Designing a minibinder against a Bacillales polyketide cyclase / dehydrase and lipid transport protein

Target sequence: MELSFSNEVIIDCTVARVYEFLRNVENFSSWNYAVMTVEPTGDRKDTYRLTRDLVHSQEIETITVIEARTDQFLHLQAAGGRFDYESKYELTTFENKTILANHVIMKPSGASGILLKMLKGNIQREVNNNLHVLKTLMEENGSTNINAKVCLK

Starting binder: KKKKKKKKDLGGLSIWDLIDLLVDVFEEFIKENPDELGIFEDIFDSFIDSSSDDDDDNDDYNLRFVIDLLRYMLEKLEEQRRR

Every structure and binding change here is a computer model's prediction, not an experimental observation.

1. How would you classify the effect of F26I, D59E and V66Y on the starting design's binding: increased, decreased or unchanged? Result: Decreased, by prediction. Originally, Phe26 rests against target Ala111, Ser112 and Leu115, Asp59 forms a salt bridge with target Arg125, and Val66 touches target Met118 and Leu119. This candidate cannot be placed reliably, so its contacts offer no explanation. The start remains our working design.

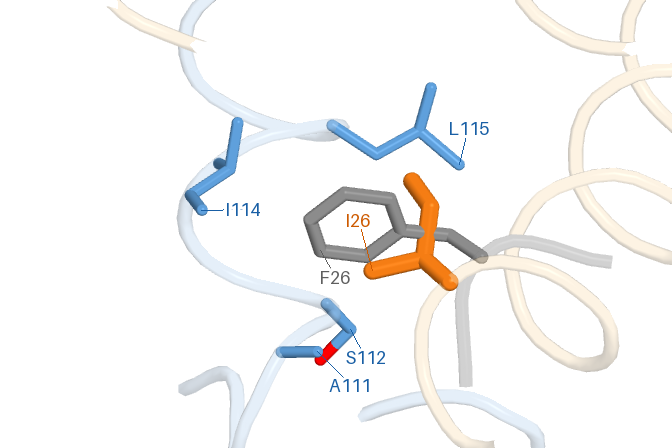
F26I near target Ala111, Ser112, Ile114 and Leu115, with the old side chain gray, the new one orange and target residues blue. Throughout, dashed lines are the polar contacts of just the one model drawn; the text follows the consensus of the predictions, so the two can differ.

2. Say we engineer D17E and D24L into the first helix. Gain, loss or no real change? Result: No real change is predicted. Glu17 still touches target Leu54 and Val55 but loses the hydrogen bond to Val55's backbone. Leu24 trades a salt bridge with target Arg82 for packing against it. Those polar links appear dispensable here, though neither swap is kept.

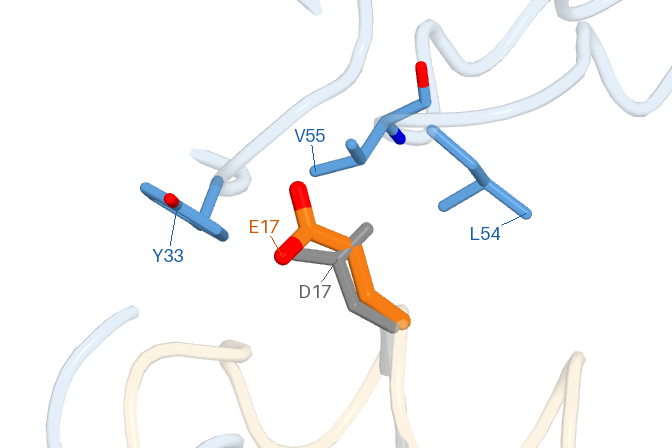
D17E near target Tyr33, Leu54 and Val55.

3. Is the D20S version a better binder than the working design? Result: No, they are predicted to be on par. Asp20 pairs with target Arg82 and hydrogen-bonds to target His56 and Ser57. The small, neutral serine bonds to target Ser57 and Glu59 instead, perhaps offsetting the lost salt bridge. Asp20 stays.

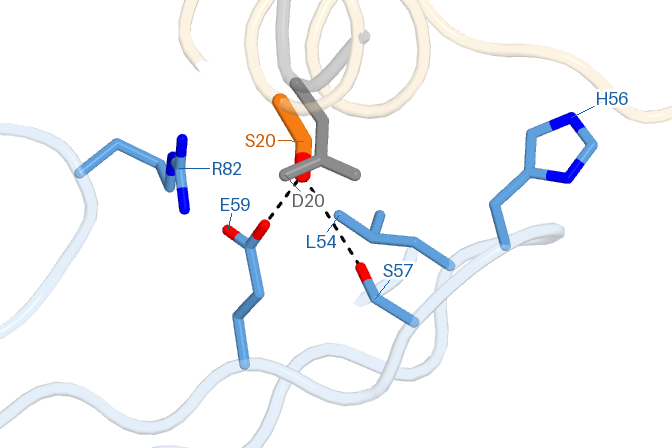
D20S near target Leu54, His56, Ser57, Glu59 and Arg82.

4. We need a binder at least as good as the working design. Does L21D with F65H and L69Q clear that bar? Result: No, it is predicted to fall short. Leu21 lies against target His56, while Phe65 and Leu69 cover target Met118. No trustworthy arrangement emerges after the swaps. Making these hydrophobic positions polar may weaken the interface or the binder's fold.

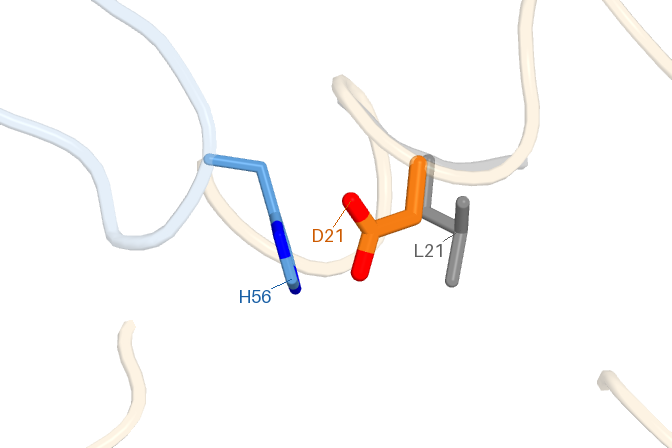
L21D near target His56.

5. Do V23I and D59L increase binding, decrease it or leave it unchanged? Result: Predicted binding increases. Ile23 keeps valine's contacts with target Arg82 and Ser112. Leu59, in the third helix, gives up the salt bridge to target Arg125 but lies against Gly121, Asn122 and Arg125, and binder Leu63 now reaches Asn122. Better packing may outweigh the lost charge pair. Both swaps enter the working design.

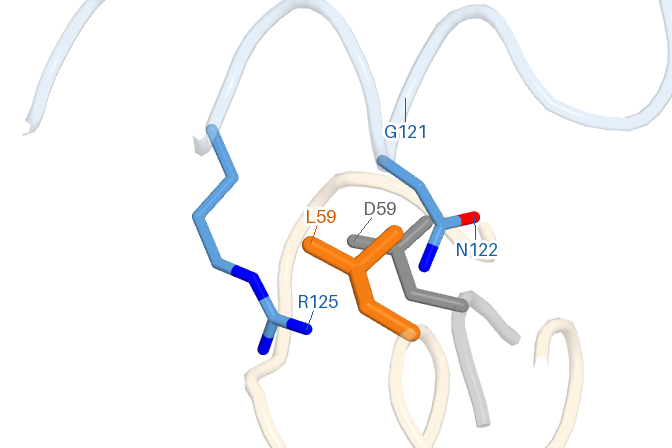
D59L near target Gly121, Asn122 and Arg125.

6. Suppose we introduce L63A and V66E. Gain, loss or neither? Result: A large predicted loss. Ala63 no longer reaches target Asn122. Glu66 hydrogen-bonds to that asparagine, but puts a charge against hydrophobic target Leu119, where valine sat. The likely costs are lost packing and a partly buried carboxylate.

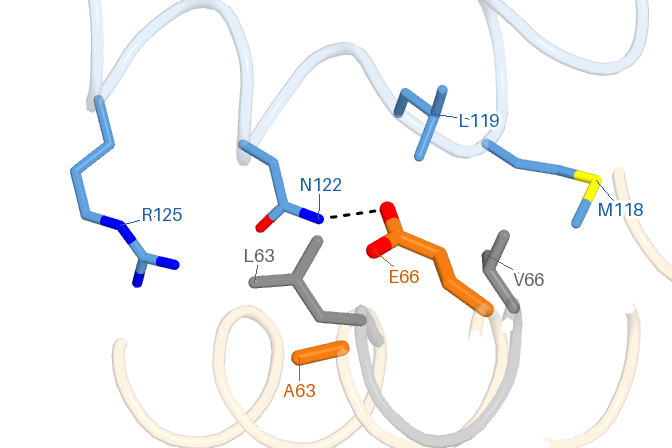
V66E and L63A near target Met118, Leu119, Asn122 and Arg125.

7. Does the candidate with I15F, F26Y and D45E bind better than the working design? Result: Yes, far better in the model. Phe15 exchanges isoleucine's contact with target Leu119 for Asn122 and Ile123, keeping Glu126. Tyr26 touches target Ser112 as well as Ala111 and Leu115. Glu45, in the second helix, reaches target Ile114, whereas aspartate had no steady partner. Larger side chains seem to fill the interface better, though none can be credited alone. All three carry forward.

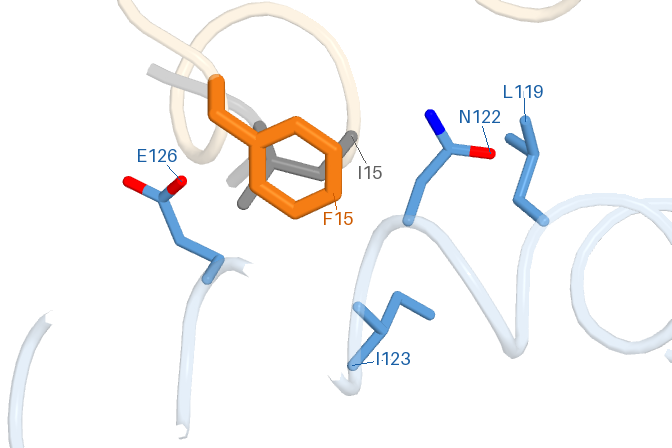
I15F near target Leu119, Asn122, Ile123 and Glu126.

8. Can F15K with I48D and N62Q at least match the working design? Result: No, it falls short in the prediction. Lys15 loses the ring's contacts with target Asn122 and Ile123 and brings positive charge near target Arg125. Asp48 forms a salt bridge with target Lys117 but gives up Met118, and Gln62 leaves Met118 to hydrogen-bond to Asn122. The new polar links apparently cannot make up for the lost packing.

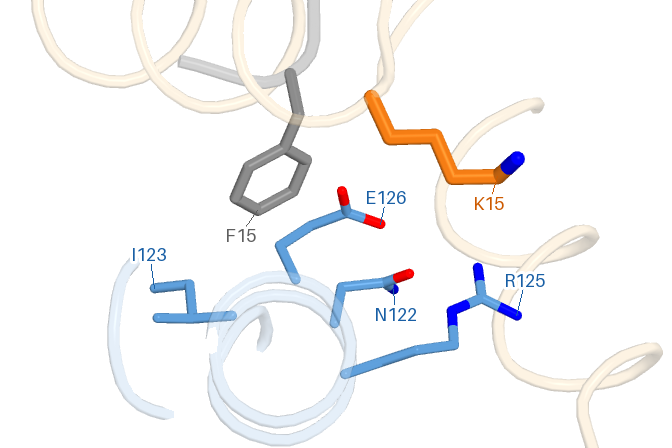
F15K near target Asn122, Ile123, Arg125 and Glu126.

9. How would you classify binding after D20N: increased, decreased or unchanged? Result: Essentially unchanged, as modelled. Asp20 sits near both positive Arg82 and negative Glu59 on the target. Asparagine forfeits the salt bridge but turns the repulsion into a hydrogen bond with Glu59. As with serine, the effects may cancel, and aspartate stays.

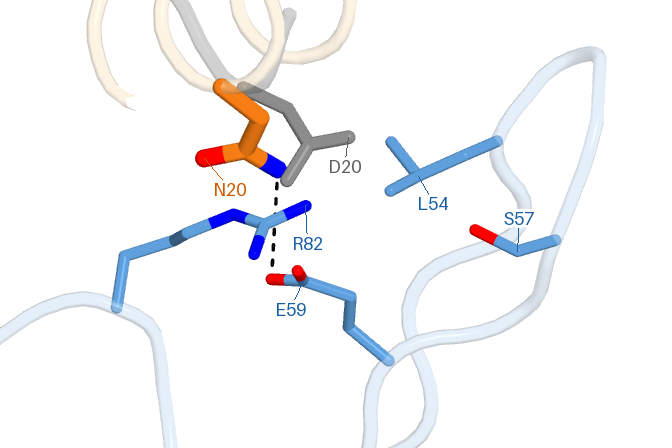
D20N near target Leu54, Ser57, Glu59 and Arg82.

10. Say we make F15L and V66T. Gain, loss or no real change? Result: A predicted loss. Leu15 still touches target Asn122, Ile123 and Glu126, and Thr66 still touches target Met118 and Leu119, so their partners do not explain it. Leucine's smaller surface or threonine's hydroxyl may matter. Elsewhere, binder Ile23 loses target Phe83 and Leu116.

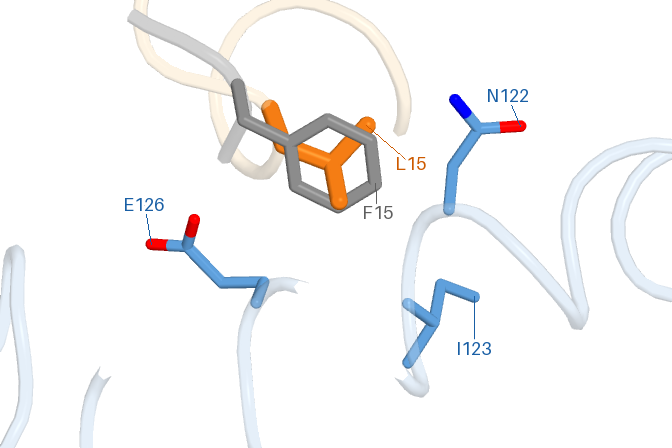
F15L near target Asn122, Ile123 and Glu126.

11. Is the L21Q, E41W and L59W version the better binder? Result: No, it is predicted to be much poorer. Gln21 keeps target His56 and Trp41 keeps target Ile114. Trp59 retains leucine's neighbors but loses the backbone hydrogen bond to target Asn122. The whole binder shifts, parting its Glu27 from target Ser112, which suggests the bulky rings fit badly.

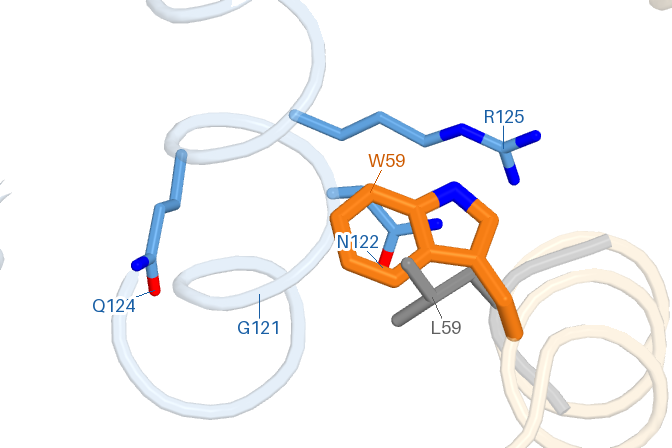
L59W near target Gly121, Asn122, Gln124 and Arg125.

12. Does E27Q with L63R clear the bar set by the working design? Result: No, the model puts it far below. Glu27 hydrogen-bonds to target Ser112, while Gln27 finds no lasting partner. Arg63 only grazes target Asn122, which leucine sat against. Either loss could matter, and the added positive charge may suit the area around target Arg125 poorly.

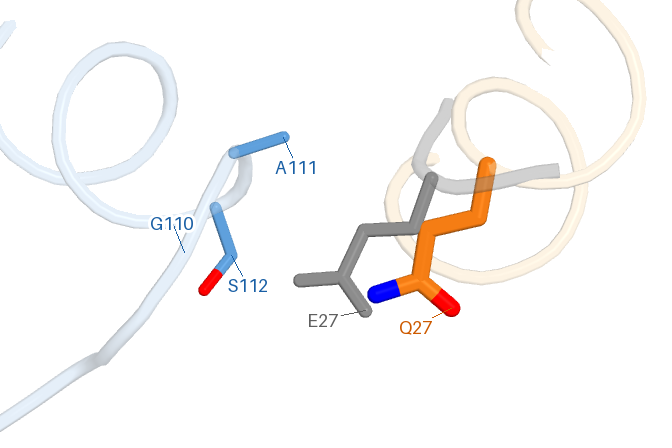
E27Q near target Gly110, Ala111 and Ser112.

13. With I48R and F65L, is binding increased, decreased or unchanged? Result: Sharply decreased, by prediction. Ile48 rests on target Lys117 and Met118, whereas Arg48 hardly reaches the like-charged Lys117. Leu65 loses phenylalanine's contact with Met118. Uncovering that methionine is a plausible cause.

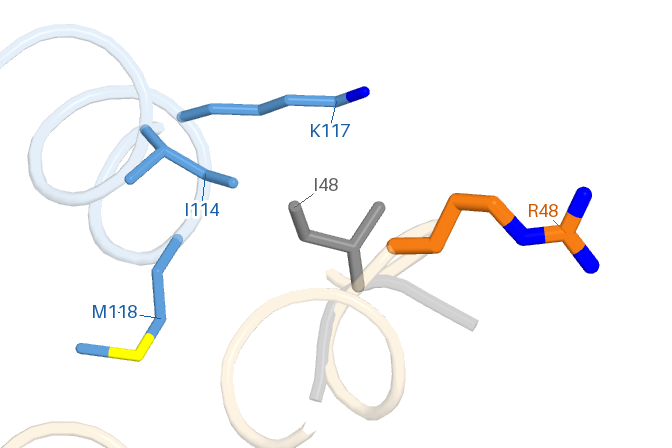
I48R near target Ile114, Lys117 and Met118.

14. Suppose we build in K1Q and I48V. Gain, loss or neither? Result: The model sees no real change. Position 1 has no steady target contact either way. Val48 preserves isoleucine's packing on target Lys117 and Met118, so a smaller branched hydrophobe seems sufficient. Neither swap is adopted.

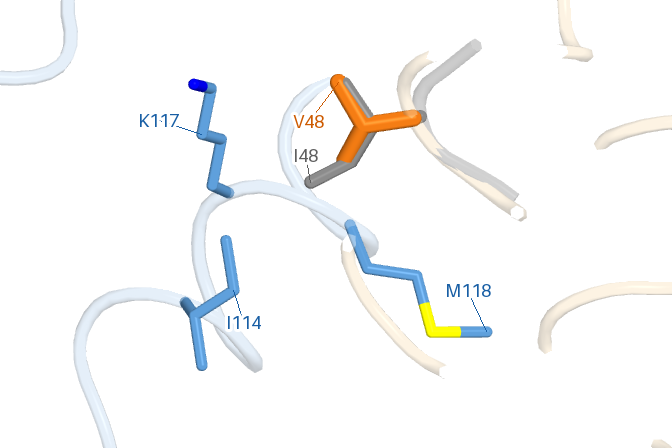
I48V near target Ile114, Lys117 and Met118.

15. Is the N62R version a better binder than the working design? Result: Yes, it is predicted to be better. Asn62 rests against target Met118, while Arg62 hydrogen-bonds to its backbone. Arginine's long reach may suit that bond, which could outweigh the reduced packing of binder Phe65 and Val66 on Met118. Tested alone, this swap earns the credit and joins the working design.

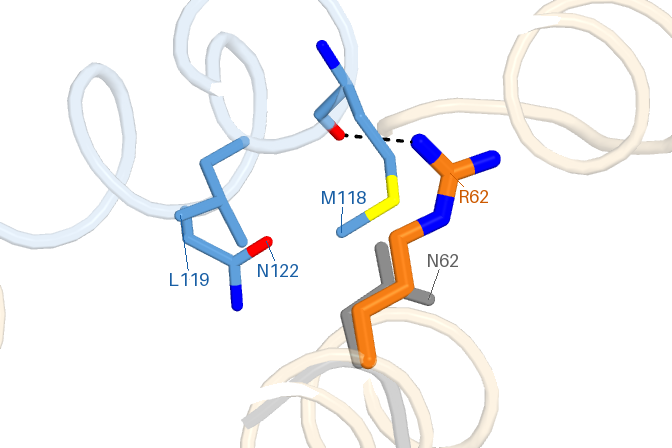
N62R near target Met118, Leu119 and Asn122.

16. We want nothing weaker than the working design. Does D24E with D35E qualify? Result: Yes, it is predicted to match it. Glu24 keeps aspartate's packing and salt bridge with target Arg82, and position 35 stays clear of the target. The extra length seems immaterial, and both aspartates remain.

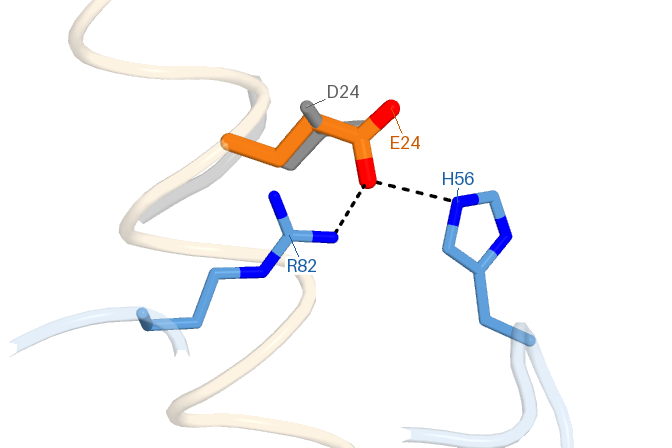
D24E near target His56 and Arg82.

17. Do I48L and F65W increase binding, decrease it or leave it unchanged? Result: Predicted binding decreases. Leu48 keeps target Lys117 but loses Ile114 and Met118. Trp65, like phenylalanine, only brushes Met118. Since valine is tolerated at 48, branching close to the backbone may matter, although the tryptophan could also be responsible.

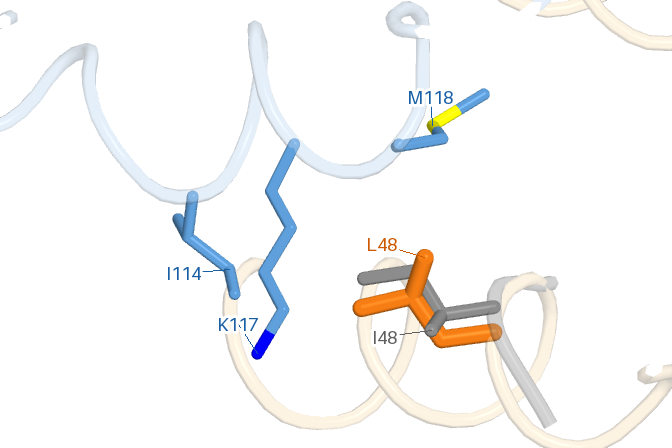
I48L near target Ile114, Lys117 and Met118.

The best design is candidate 15, which carries I15F, V23I, F26Y, D45E, D59L and N62R. It is predicted to bind far better than the start, with a confidently modelled interface.

Final binder: KKKKKKKKDLGGLSFWDLIDLLIDVYEEFIKENPDELGIFEDIFESFIDSSSDDDDDNLDYRLRFVIDLLRYMLEKLEEQRRR

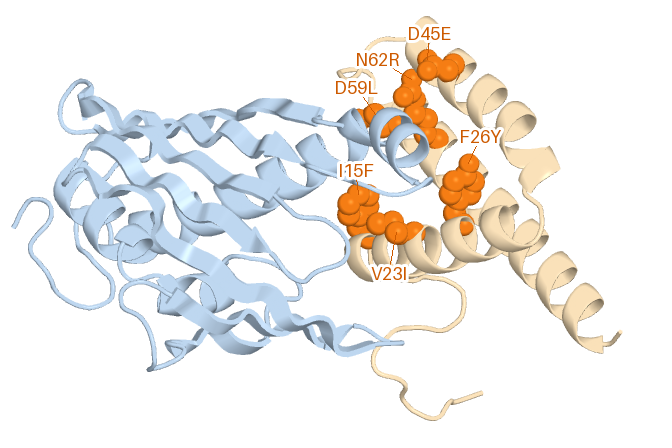
The final complex, with the target pale blue, the binder pale orange and side chains that differ from the start as orange spheres.

What does this target want from a binder? The predictions favor hydrophobic cover along the target's helical stretch from Ser112 to Glu126. On the binder, that means aromatic rings at 15 and 26, Ile23 against target Phe83 and Leu116, and Phe44, Phe47 and isoleucine or valine at 48 around target Met118. Leucines at 59 and 63 cover target Asn122, and Val66 meets target Leu119.

Among polar residues, the predictions favor Arg62 reaching the backbone of target Met118 and, less certainly, Glu27 bonding to target Ser112. Binder positions 17, 20 and 24 are more forgiving, and neither salt bridge to target Arg82 appears essential by itself. They disfavor charges at 15, 48, 63 and 66, tryptophan at 41 or 59, and replacing Leu21 or Phe65, though each of these warnings comes from swaps made in combination.